# Redesigning a minibinder against an RCK C-terminal domain-containing protein

The starting design was an 83-residue minibinder with three helices, and it had no reliably predicted position on its target, an RCK C-terminal domain-containing protein from a Candidatus Bathyarchaeota archaeon. Every structure described here, and every gain, loss or neutral effect, was computed rather than measured.

Target sequence: MNNREFKMEELLKEIKENFVELIEKAELSIDLAYSAIIFNNVEIGEDVLEVFESVNELYWKLQKHILLLAKHLVKPEKLAPALVAIHNLREISKSSLLLSDLVLRGLPMHEVLSSIFTSSNETFVKVQVTSTSKLVGKTIKECKIQDNTGMRIICIKRGQAWIYGPTGDTKIEAGDILFAKGPIEGEEALKQLV

Starting binder sequence: NKLLRKFILFIIFYIFIYADEEEYTPEEIEEFEEIYDEVWAMFQEAMKNPPTPEEEAERLKYLDELEERLEKIIEENEKRRKK

Folding the sequences together gives this model.
Amino acid sequence: MNNREFKMEELLKEIKENFVELIEKAELSIDLAYSAIIFNNVEIGEDVLEVFESVNELYWKLQKHILLLAKHLVKPEKLAPALVAIHNLREISKSSLLLSDLVLRGLPMHEVLSSIFTSSNETFVKVQVTSTSKLVGKTIKECKIQDNTGMRIICIKRGQAWIYGPTGDTKIEAGDILFAKGPIEGEEALKQLV
Amino acid sequence: NKLLRKFILFIIFYIFIYADEEEYTPEEIEEFEEIYDEVWAMFQEAMKNPPTPEEEAERLKYLDELEERLEKIIEENEKRRKK
């Protein structure tokens, strides 16, 4: 195995991993923007901006790597659909940011639009796990969060990292920021657990 | 968003196979490009006309069938390389 073969394998691996992460963050952008708008929550709107900044970095990294791969292909134009796909994913995240910006600027939504979005009895909650929390060191399943609160954890922010689609086996750590969706009465219950 | 994840999976498959295009027969490449073109057309249609839940399930099942065909091509290529 020579250095040229190693470089190609690493490039393809980087492309795959960053593509997957870009999809996850674009989807997260949609979820957070929708929640910011529906619940008129400026703090969640600020999280959308942070996610978009990461999406933008992934987009430029992927574009660079795809162009490097094209340099080694007989028919580089075959990579055009990949470039279209990463562009569309970035635009999805950018559109999500623009919609949530209405919340950040304090622009009022029309009463009709607000009533359409808030007709359900659901809420979106962002809450930080304290160092003294009884949740620290337990899995989501062990904490029985959904059973005790009705809230479902959508993602966890751990430092600068985002844990997408956590499972029942995902352990909760001190300092984690939990993003959850569920019934309005579950918000206070979840806040008291952390 | 299972459809979106499937479409991106096919794009990733396409990138990996095309990077190694010379190791596949012309017939394999042709079937490959047919699969890819069909998947891409489905993605573009879904962007213009979002599917109902029933349409989404049918498309996901069909995409699973196309994925199986693609994996078979890859497996046969791997067998040839080991001989």

All substitutions were in the binder. Each variant was made from the best design so far and compared with it.

1. Arg5 to Ala and Ile11 to Val shortened two side chains in the first helix, neither with assignable contacts. The variant showed essentially unchanged predicted binding and was not kept. Its placement also remained uncertain, so it said little about either position.

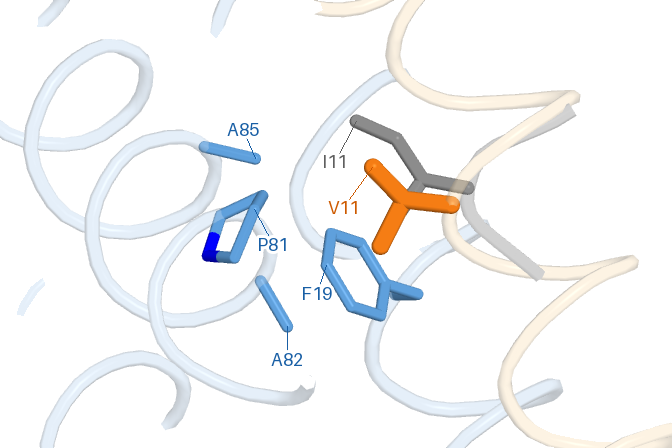
Ile11 to Val near target Phe19, Pro81, Ala82 and Ala85, with the old side chain gray, the new one orange and target residues blue. In every panel, a dashed line is a polar contact in that particular model; the text follows the consensus of the predictions, so the two can differ.

2. Ile15 to Ser and Tyr18 to Trp put a small polar group and a larger ring into the first helix, where the original partners were likewise unknown. The pair seemed to hurt predicted binding and was dropped. With no dependable placement before or after, contacts could not explain the decline.

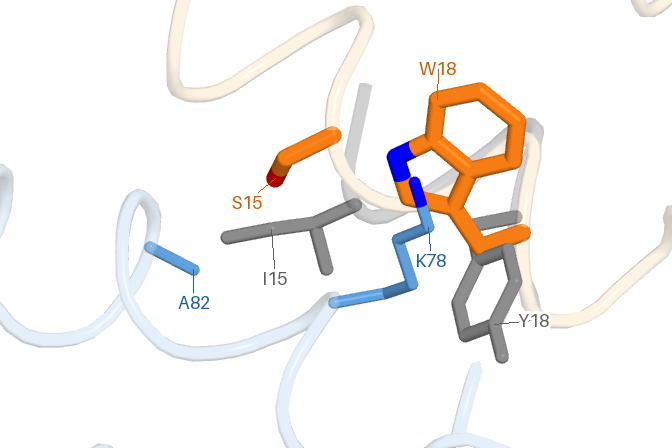
Ile15 to Ser and Tyr18 to Trp near target Lys78 and Ala82, with the old binder laid onto the new pose.

3. Glu33 to Asp shortened an acidic side chain in the second helix that had no established partner. The predicted effect on binding was a large gain, and this became the best design so far. The binder now had a defined position, with Asp33 forming a salt bridge to target Lys78. Asp carries the same charge as Glu on a shorter, less flexible arm, so the benefit probably came from where that charge was held.

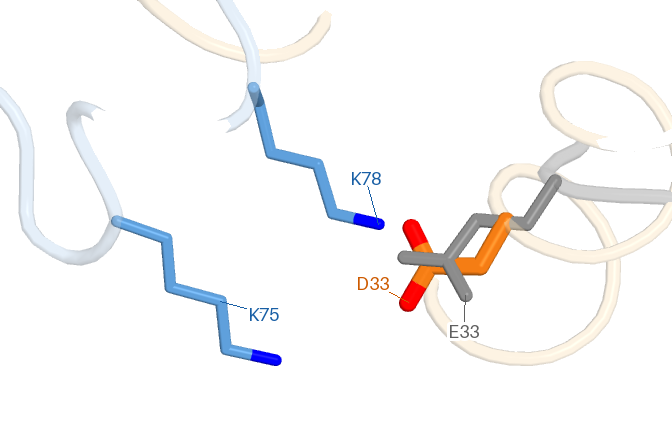
Glu33 to Asp near target Lys75 and Lys78.

4. Phe43 to His changed a second-helix ring that only grazed target Asn88. Carrying it, the binder was predicted to bind worse than the best design so far, so Phe43 stayed. His43 also grazed that residue, but binder Ile11 lost its packing against target Pro81. The smaller, more polar ring may have supported the neighboring hydrophobic contacts less well.

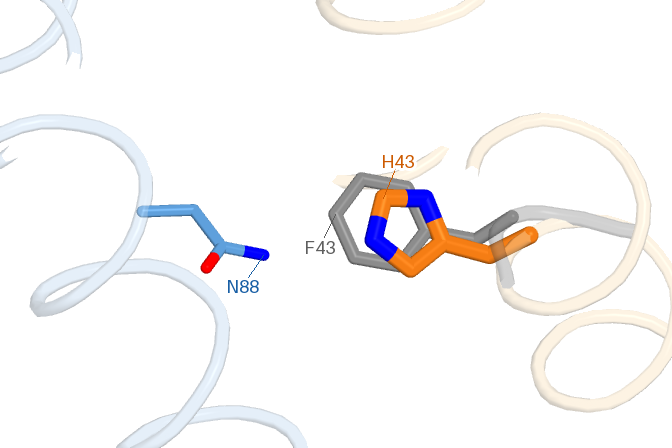
Phe43 to His beside target Asn88.

5. Ile8 to Gln replaced a first-helix residue resting against target Phe19, Ile23 and Leu89. The binder was expected to attach less firmly, and the substitution was discarded. Gln8 lost target Phe19 while keeping the other partners. Binder Arg5 gained packing against target Ile23 and a salt bridge to target Glu24, apparently too little to offset losing the aromatic contact.

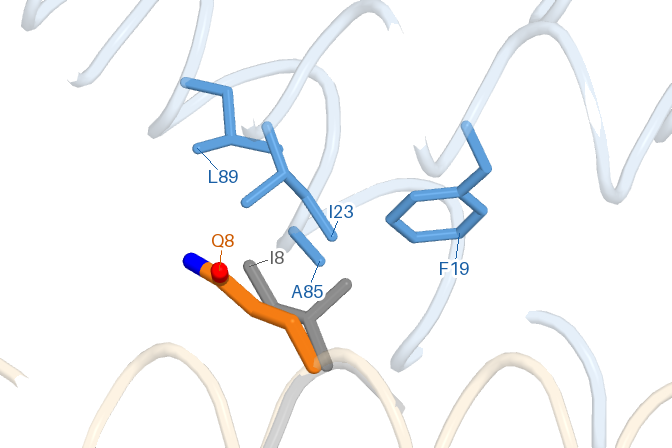
Ile8 to Gln among target Phe19, Ile23, Ala85 and Leu89.

6. Glu21 to Arg reversed a first-helix charge that brushed target Val74 and Lys75, while Asp33 to Glu lengthened the partner of target Lys78. Together they brought a decline in modelled binding and were not kept. Neither new residue held a steady target contact. Target Lys78 shifted from binder Tyr18, Asp33 and Tyr36 to binder Tyr14 and Asp37. This fitted a preference for the shorter acid, although Arg21 may have contributed.

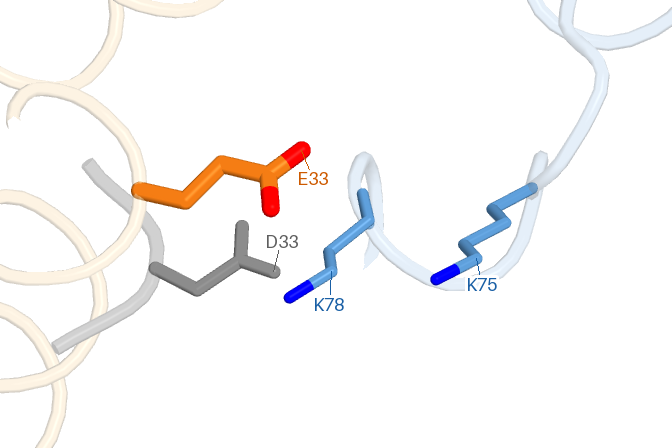
Asp33 to Glu near target Lys75 and Lys78.

7. Glu21 to Leu, made alone, removed the charge beside target Val74 and Lys75. The variant showed reduced predicted binding, so Glu21 stayed. Leu21 found no lasting partner, and binder Asp33 and Tyr36 lost their respective salt bridge and packing with target Lys78. Binder Tyr14 now met that lysine, while binder Tyr18 gained target Leu73 and Lys75. Despite its faint contact, Glu21 may have helped orient the binder near these lysines.

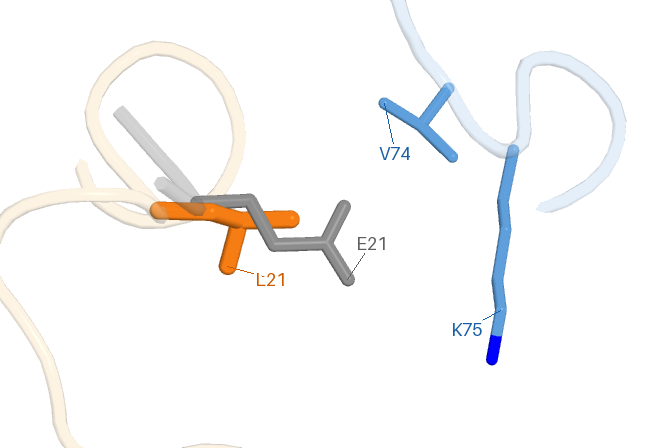
Glu21 to Leu near target Val74 and Lys75.

8. Asn1 to Asp altered the binder's tip, which skimmed target Glu27, and Tyr18 to Phe removed the hydroxyl from a ring lying against target Lys78. The change appeared to weaken computed binding and was dropped. Both contacts persisted, leaving the result unexplained. Repulsion between the acids and loss of the polar hydroxyl were both plausible causes.

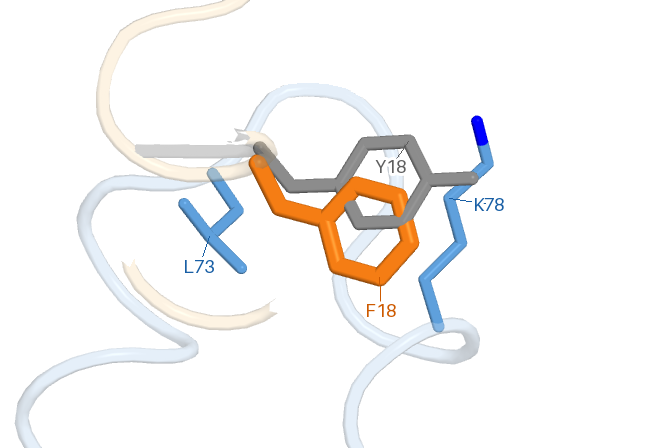
Tyr18 to Phe near target Leu73 and Lys78.

9. Ile8 to Asn changed the residue against target Phe19, Ile23 and Leu89, while Trp40 to Phe shrank a second-helix ring on target Pro81 and Val84. The prediction was a gain in binding, and both were carried forward. Each new residue kept its predecessor's partners, and binder Phe43 settled against target Ala85 and Asn88. A smaller ring at position 40 may have let the helix sit closer, but neither substitution was tested alone.

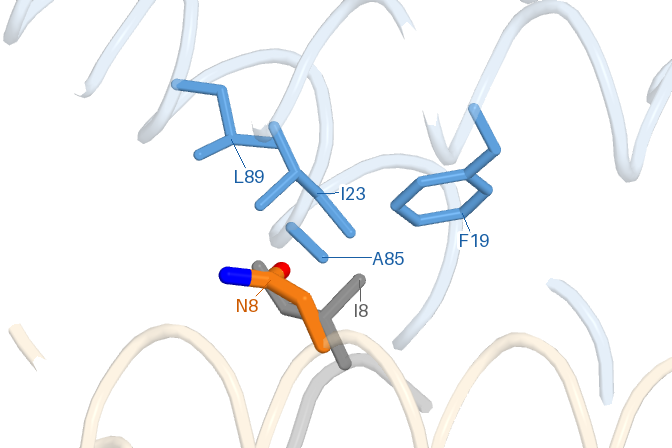
Ile8 to Asn among target Phe19, Ile23, Ala85 and Leu89.

10. Ile15 to Glu placed a charge where the binder met target Phe19 and Ala82, and Phe40 to Ile removed the ring over target Pro81 and Val84. With both, the binder was predicted to bind far worse than the best design so far, and neither was kept. It no longer had a reliable position on the target. Burying a carboxylate among hydrophobic groups is costly, making Glu15 a likely cause, though the lost ring could also have mattered.

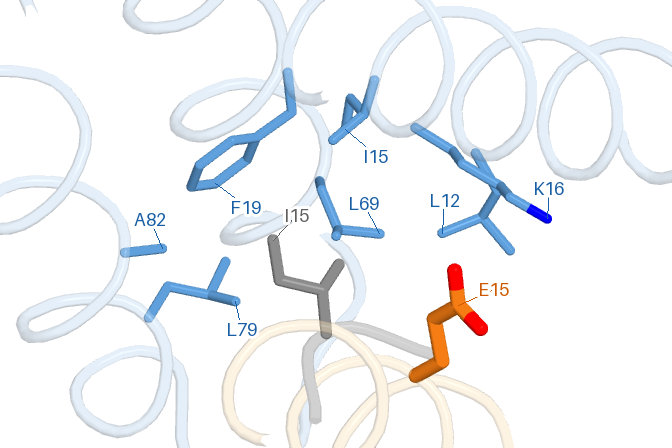
Ile15 to Glu near target Leu12, Phe19, Leu79 and Ala82, with the variant laid onto the earlier design's pose.

11. Glu22 to Arg changed a first-helix residue with no steady partner, and Phe40 to His changed the ring on target Pro81 and Val84. The binder was expected to hold less firmly, and the pair was set aside. Arg22 reached target Val74, but His40 lost steady contact. Binder Asn8 also left target Phe19, binder Ile11 left target Pro81, and binder Tyr36 lost its hydrogen bond to the backbone of target Lys78. These losses suggested that a hydrophobic ring at position 40 helped seat both helices.

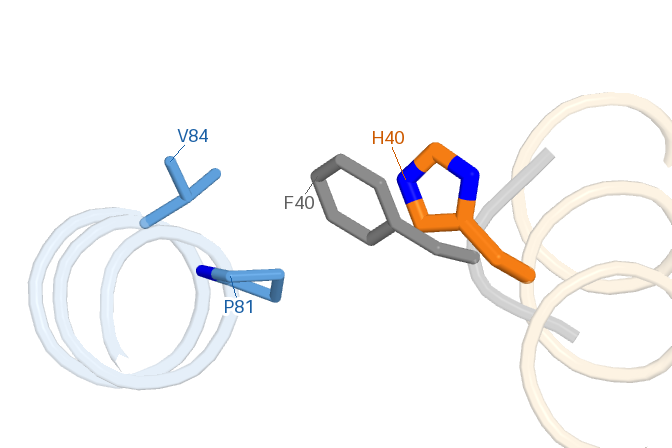
Phe40 to His near target Pro81 and Val84.

12. Ile11 to Phe enlarged a residue touching target Phe19, Pro81, Ala82 and Ala85, while Asp20 to Tyr replaced an unengaged acid farther along the first helix. Introducing them improved predicted binding, and both were carried forward. Phe11 retained only target Pro81 and Ala85, whereas Tyr20 reached target Met8 and Leu12. Extending the hydrophobic interface was a plausible reason, although the two contributions could not be separated.

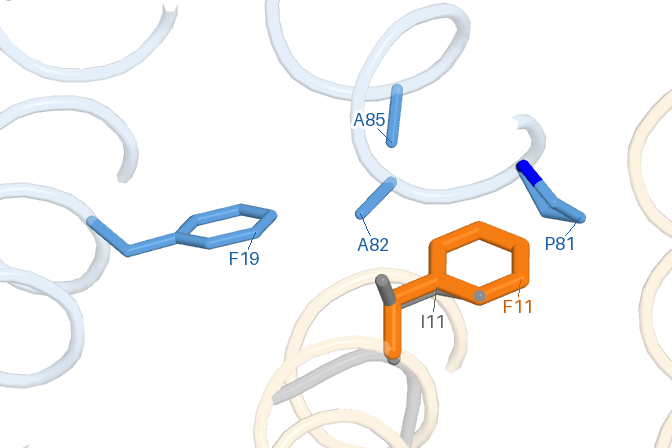
Ile11 to Phe among target Phe19, Pro81, Ala82 and Ala85.

13. Arg5 to Lys altered the salt-bridge partner of target Glu27, and Asn8 to Ile restored the original residue against target Phe19, Ile23 and Leu89. The variant showed greatly reduced predicted binding and was discarded. Yet Lys5 kept the bridge and added packing against target Ile23, while Ile8 kept the same partners. The contacts did not explain the loss or reveal which substitution caused it.

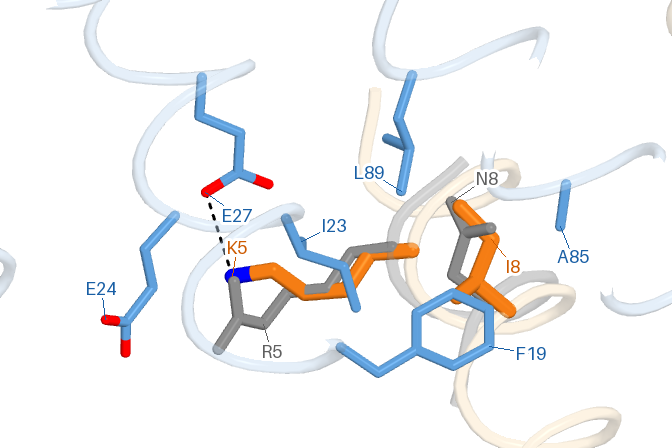
Asn8 to Ile and Arg5 to Lys near target Phe19, Ile23, Glu27 and Leu89.

14. Tyr36 to Arg replaced a second-helix ring that lay against target Lys78 and Pro81 and hydrogen-bonded to that lysine's backbone. Phe43 to His accompanied it, at the contact with target Ala85 and Asn88. The pair seemed to hurt modelled binding and was dropped. Arg36 only brushed the old partners and His43 lost target Ala85, although binder Glu21 gained a salt bridge to target Lys78. The new charge pair apparently could not replace the lost packing and hydrogen bond.

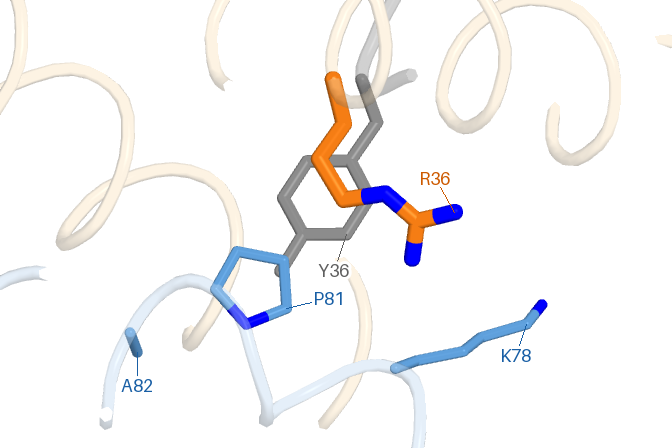
Tyr36 to Arg near target Lys78, Pro81 and Ala82.

15. Phe16 to Glu replaced a first-helix ring on target Leu12 and Lys16, and Glu23 to Asp shortened an acid with no steady partner. The prediction was essentially no change in binding, so neither was adopted. Neither new residue held a target contact, suggesting that the packing of Phe16 was dispensable.

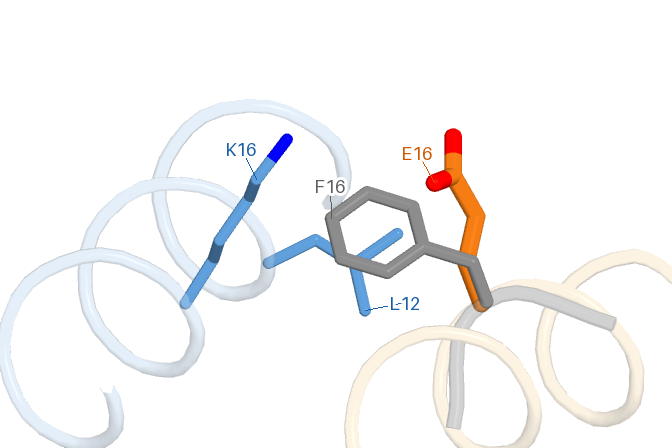
Phe16 to Glu near target Leu12 and Lys16.

16. Ile74 to Val, in the third helix, and Lys83 to Gln, at the binder's end, changed residues without steady target contacts. Introducing them produced no appreciable shift in predicted binding, and the best design so far stood. The replacements also stayed off the target, probably explaining the neutral result.

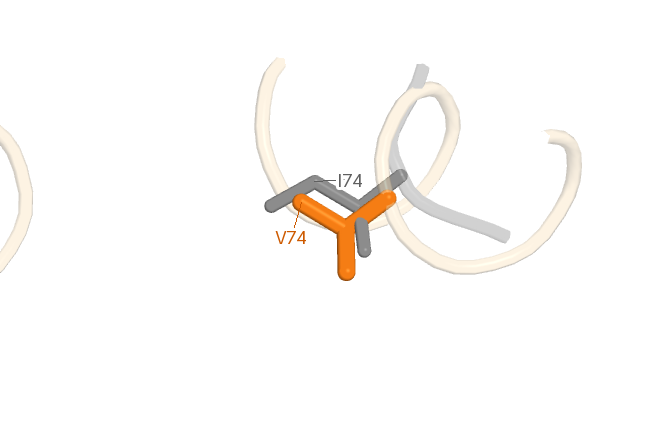
Ile74 to Val, with no target residue close enough to be drawn.

The best design overall was variant 12, carrying Ile8 to Asn, Ile11 to Phe, Asp20 to Tyr, Glu33 to Asp and Trp40 to Phe. It was predicted to bind far better than the starting design, with a confidently modelled interface.

Final binder sequence: NKLLRKFNLFFIFYIFIYAYEEEYTPEEIEEFDEIYDEVFAMFQEAMKNPPTPEEEAERLKYLDELEERLEKIIEENEKRRKK

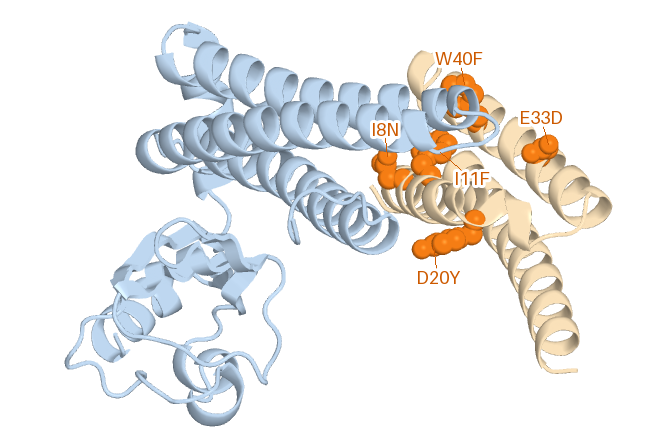
The final complex, with the target pale blue, the binder pale orange and side chains that differ from the start as orange spheres.

The predictions favored a mostly hydrophobic face across two binder helices, with charge pairs at its edges. On the second helix, the clearest preference was for the short acid Asp33 opposite target Lys78. Aromatic residues followed it: Tyr36 at target Lys78 and Pro81, Phe40 at target Pro81 and Val84, and Phe43 at target Ala85 and Asn88.

On the first helix, the favored design placed Arg5 against target Glu27, the small amide Asn8 and hydrophobic Ile12 and Ile15 around target Phe19, and Phe11 over target Pro81 and Ala85. Binder Tyr18 lay against target Lys78, and binder Tyr20 covered target Met8 and Leu12. Most evidence here came from paired substitutions, and Ile12 was never varied, so individual preferences remained tentative.

The predictions argued against binder Gln8, Leu21, Glu33 and His43. Less directly, they also disfavored a polar or charged residue at position 15, Arg at 36, His or Ile at 40, and Lys5 combined with Ile8.